# Tuning a minibinder against a PTS EIIA type-2 protein

The target is a PTS EIIA type-2 domain-containing protein from Bacillota: MEVKNIVDLKTIKTKMRARTKDEALKELTELLLKNEYITDVDGFMKDIYAREAEGQTGIGNYIAIPHGKSDFVKKIGVAIGIIEEEIPWETLDGKGVKGIILFAVGNDNDGAQNHLKLLSLFARKLGNDEVVANILQSKKAEDVKAAFSN

The starting design is a 69-residue minibinder: SRERFLAILIFAIVMIADGFTVEEIDEFLRAVFGEDSDGEVETLLRLAREYGFTDAAEAFREVLRRRRQ

The binder's first helix runs across target loop residues, including T57, I59 and L92, and reaches H67 on a target strand. Its first two helices also meet a helical stretch of the target bearing L116, L119, F122, A123 and L126. All structures and binding outcomes here come from computation, and none has been measured.

Each trial mutates the parent sequence, meaning the best design so far, and is judged against it.

## Trial 1: I to S at position 10

Against the parent sequence, I to S at position 10 likely wins on binding by a wide margin. Isoleucine lies against target Q56, T57, I59 and L92. Serine touches only I59, but hydrogen bonds to its backbone. A small polar group may suit this loop better than a bulky hydrocarbon. The mutation is carried forward.

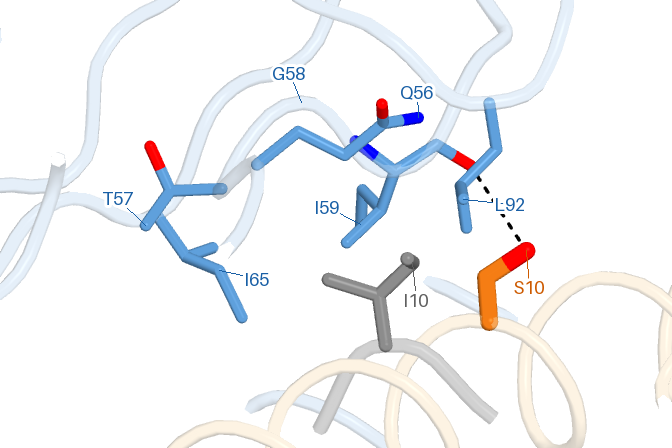
I to S at position 10, with the old side chain gray, the new one orange and target residues, including T57, I59 and L92, blue. Dashes in these pictures mark polar contacts in a single prediction; the text follows the consensus of the predictions, so the two can differ.

## Trial 2: S to E at position 10

With S to E at position 10, predicted binding goes down sharply. Glutamate reaches target L92 and trades the hydrogen bond to I59 for one to the backbone of target G60. Polarity alone seems insufficient, and the added length or charge may be costly. Serine stays.

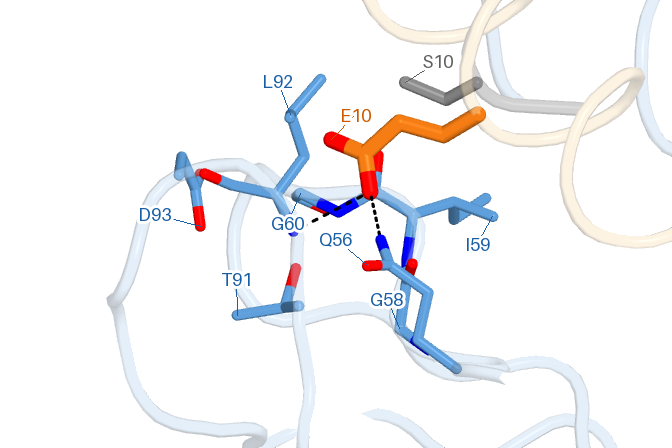
S to E at position 10, near target I59, G60 and L92.

## Trial 3: F to T at position 11

Against the target, F to T at position 11 makes for a much worse binder in the model. Phenylalanine sits among target I59, I65, L119, F122, A123 and L126. Threonine keeps only A123, and the binder shifts its pose. A new salt bridge from binder E3 to target K95 apparently cannot pay for vacating this hydrophobic pocket.

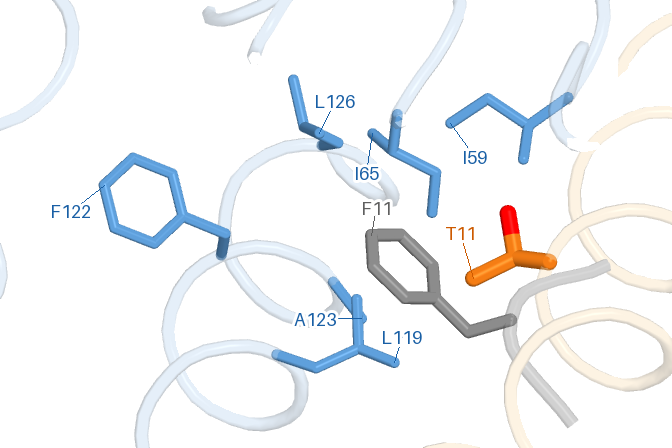
F to T at position 11, among target I59, F122 and A123.

## Trial 4: F to L at position 11, A to D at position 31

Here's the takeaway for F to L at position 11 with A to D at position 31: computed binding deteriorates. Leucine holds target I59, A123 and L126 but loses I65, L119 and F122. Binder position 31 only grazes target R124 before and after. An underfilled pocket is a plausible cause, though the mutations cannot be separated.

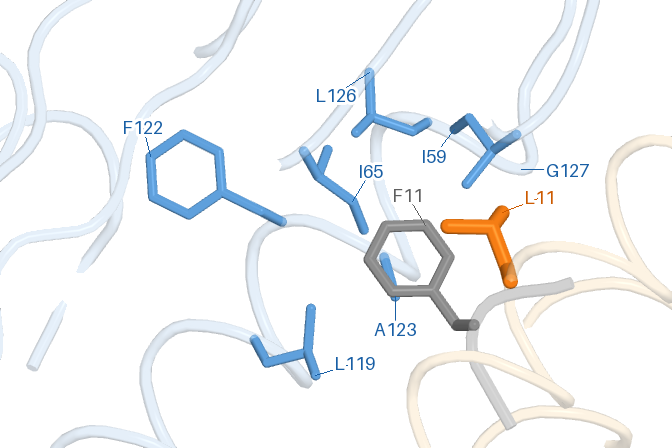
F to L at position 11, with target I65, L119 and F122.

## Trial 5: F to Y at position 28

Relative to the parent sequence, F to Y at position 28 makes the modelled interaction much weaker. This second-helix phenylalanine rests on target L119, S120 and A123, whereas tyrosine retains only A123. The added hydroxyl may lack room or a partner, and the hydrogen bond from binder S10 disappears too.

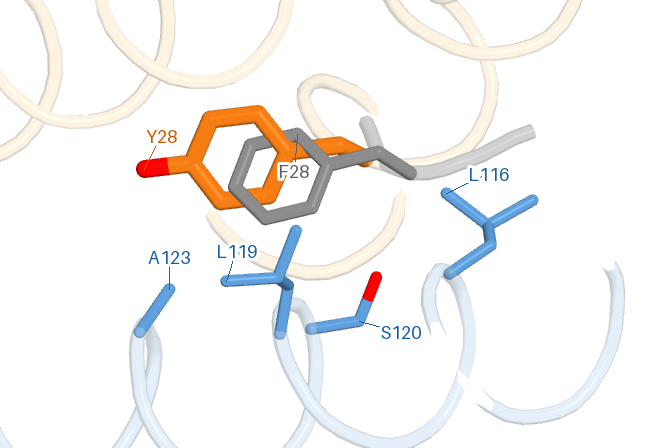
F to Y at position 28, beside target L119, S120 and A123.

## Trial 6: F to G at position 11

F to G at position 11 is predicted to lose heavily to the parent sequence. The binder can no longer be placed reliably, so its new contacts are unknown. Glycine offers no side chain to the pocket around target F122 and also tends to destabilize helices.

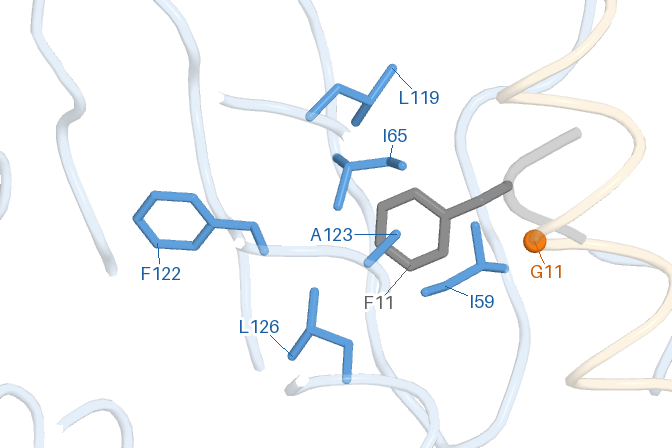
F to G at position 11, with target I59, F122 and L126.

## Trial 7: F to I at position 11

For F to I at position 11, expected binding drops steeply. Isoleucine touches target I59 and A123 but misses I65, L119, F122 and L126. It is thoroughly hydrophobic, which suggests that the pocket also needs the reach and flat shape of the ring.

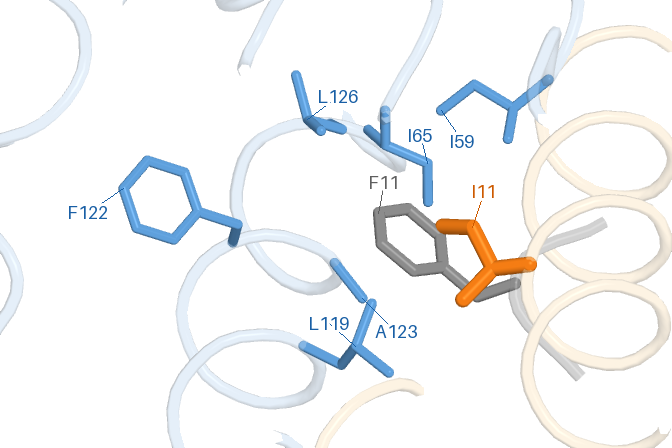
F to I at position 11, among target I59, I65 and A123.

## Trial 8: F to T at position 20

F to T at position 20 makes for a far poorer predicted binder. From the loop after the first helix, phenylalanine covers target H115, L116 and L119, while threonine merely brushes L116. Binder D18 gains a hydrogen bond to target H115, but that seems a poor substitute for the lost nonpolar cover.

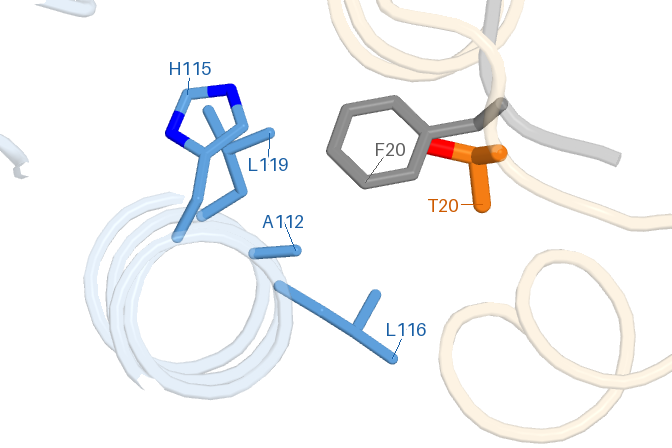
F to T at position 20, near target H115, L116 and L119.

## Trial 9: R to K at position 4, V to F at position 14

The takeaway for R to K at position 4 with V to F at position 14 is that modelled binding deteriorates greatly. Lysine preserves the contact with target G127. Phenylalanine exchanges valine's packing on target I65 for R51, T57 and H67, while binder D18 loses its hydrogen bond and packing with H67. The ring may displace D18, although neither mutation is tested alone.

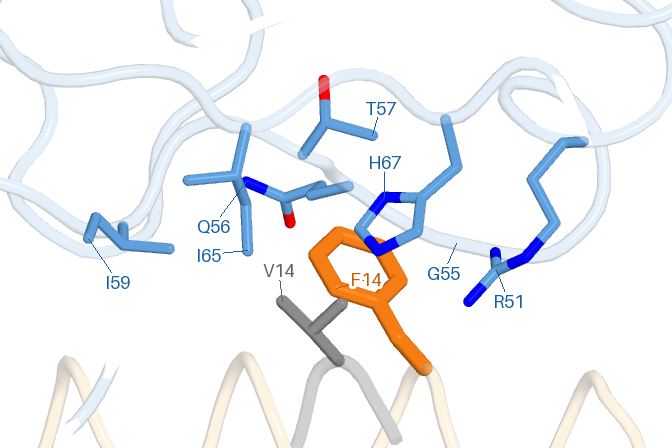
V to F at position 14, with target R51, T57 and H67.

## Trial 10: F to T at position 11, M to V at position 15

Together, F to T at position 11 and M to V at position 15 make the computed interaction far weaker than that of the parent sequence. Valine touches target L119 as methionine does, and threonine again reaches only target A123. Trial 3 shows that the threonine can cause a large loss by itself, so valine's effect remains unclear.

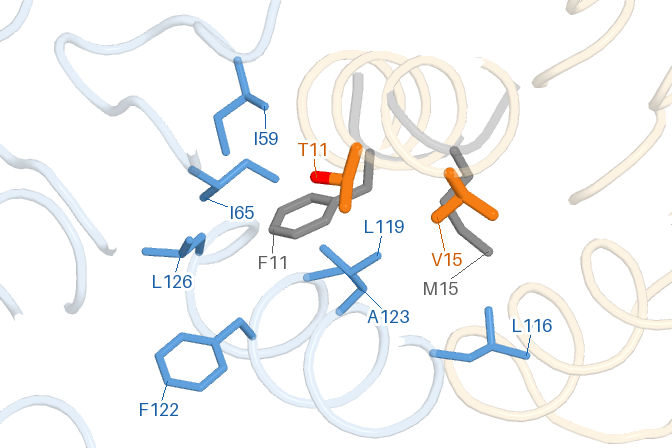
F to T at position 11 and M to V at position 15, near target L119 and A123.

## Trial 11: S to L at position 10

Against the parent sequence, S to L at position 10 likely loses on binding, and badly. Leucine contacts target I59 and L92, but its side chain cannot hydrogen bond. Isoleucine, glutamate and leucine all trail serine, pointing to a preference for a small residue here.

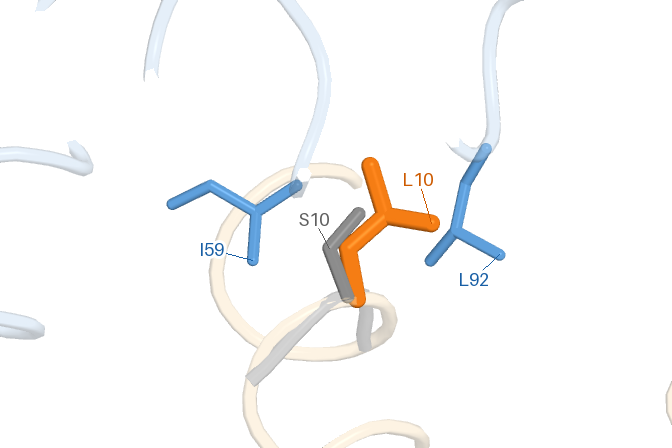
S to L at position 10, beside target I59 and L92.

## Trial 12: A to K at position 7

With A to K at position 7, predicted binding goes up. Alanine scarcely reaches target L126 and G127. Lysine lies against target L126, hydrogen bonds to N61 and forms a salt bridge with D129. Its hydrocarbon stem and charged tip appear well matched to a spot where nonpolar surface borders an acid. The mutation joins the parent sequence.

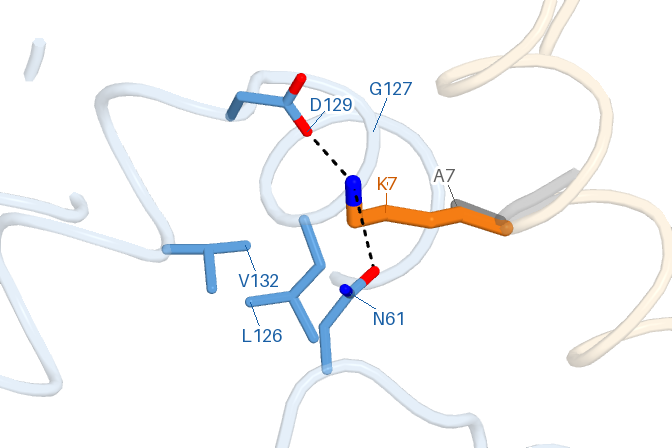
A to K at position 7, with target N61, L126 and D129.

## Trial 13: E to R at position 24

E to R at position 24 makes for a worse binder in the prediction. Glutamate lightly touches target L116. Arginine hydrogen bonds to target Q113, while binder K7 loses its bond to target N61. This exchange does not clearly explain the decline, but it shows that a new hydrogen bond need not bring a gain.

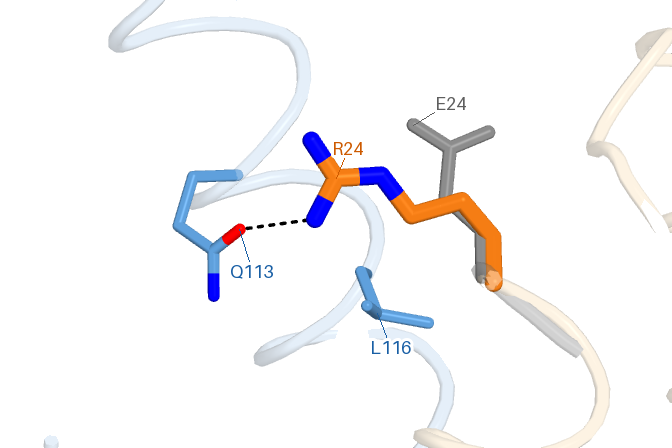
E to R at position 24, near target Q113 and L116.

## Trial 14: R to E at position 4, A to G at position 17

For R to E at position 4 with A to G at position 17, the takeaway is a large deterioration in expected binding. Contacts change little: binder position 4 still meets target G127 and position 17 stays peripheral, though binder K7 loses its bond to target N61. Glutamate might repel target D129, or glycine might loosen the helix; the trial cannot distinguish these.

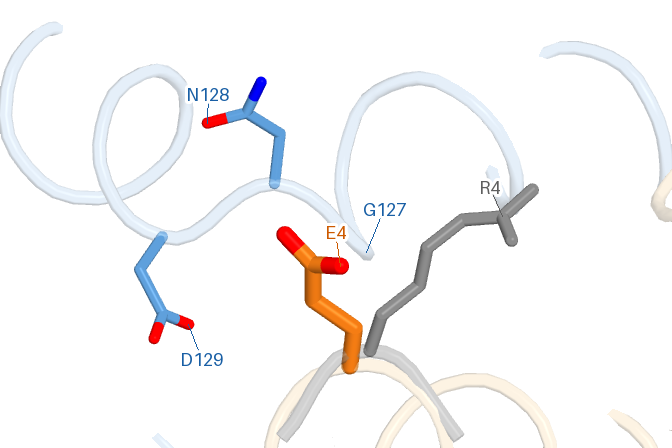
R to E at position 4, beside target G127, N128 and D129.

## Trial 15: F to W at position 28

Relative to the parent sequence, F to W at position 28 makes the predicted interaction much weaker. Tryptophan keeps target S120 and A123 but swaps L119 for L116, and binder K7 loses its packing on target L126 and its bond to N61. Tyrosine also gives up L119, suggesting that larger rings cannot settle where phenylalanine does.

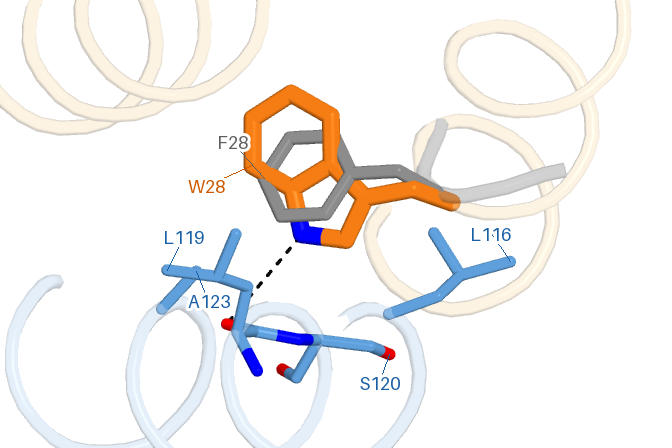
F to W at position 28, with target L116, L119 and A123.

## Trial 16: V to I at position 14, F to E at position 53

V to I at position 14 with F to E at position 53 is predicted to win over the parent sequence. Isoleucine keeps valine's backbone hydrogen bond to target R51 and its contact with I65, and adds T57. At binder position 53, phenylalanine has no lasting target contact and glutamate just skims L92. Binder L9 and Y51 now meet target L92, while binder K7 and S10 lose their hydrogen bonds to target N61 and I59. Improved packing may outweigh those losses, but neither mutation can be credited alone. Both are carried forward.

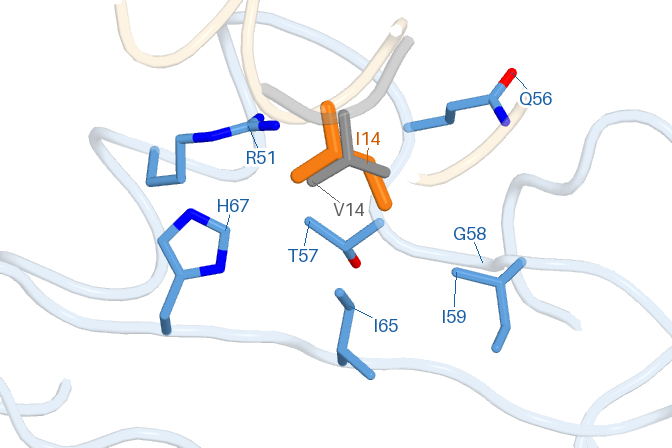
V to I at position 14, among target R51, T57 and I65.

## Trial 17: S to W at position 1

With S to W at position 1, computed binding falls a long way. Serine has only glancing contact with target D129, and tryptophan finds no stable partner on the target. The contacts do not explain so large a loss. The parent sequence stands.

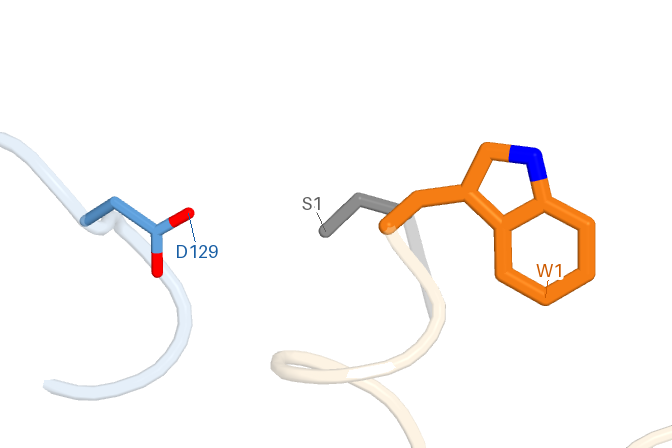
S to W at position 1, with target D129.

## The best design

The best design overall comes from trial 16: SRERFLKILSFAIIMIADGFTVEEIDEFLRAVFGEDSDGEVETLLRLAREYGETDAAEAFREVLRRRRQ

It carries A to K at position 7, I to S at position 10, V to I at position 14 and F to E at position 53. Its predicted binding is far better than that of the start, and its interface is modelled with confidence.

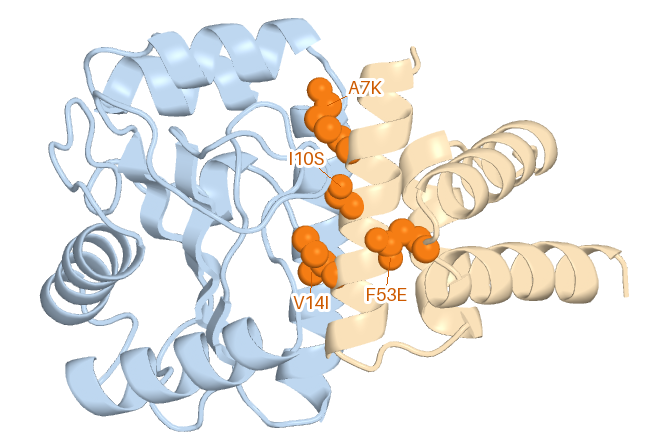
The final complex, with the target pale blue, the binder pale orange and side chains that differ from the start as orange spheres.

## What this target wants from a binder

The predictions favor phenylalanines at the heart of the interface. Binder F11 fills the pocket around target I59, I65 and F122, while binder F20 and F28 cover the helix around target L119. Every variant that replaces one of them fares worse.

Around that core, they favor lysine at binder position 7, within reach of target D129, and serine at position 10. Serine's hydrogen bond is absent from the final model, so its small size may matter as much as its hydroxyl. Position 14 appears suited to a branched aliphatic residue that leaves binder D18 free to engage target R51 and H67, though that evidence comes from paired mutations.

The predictions argue against smaller side chains at binder positions 11 and 20, larger rings at 28 and bulk at 10. They also disfavor arginine at 24 and tryptophan at 1, so even positions that hardly touch the target should not be assumed free to change.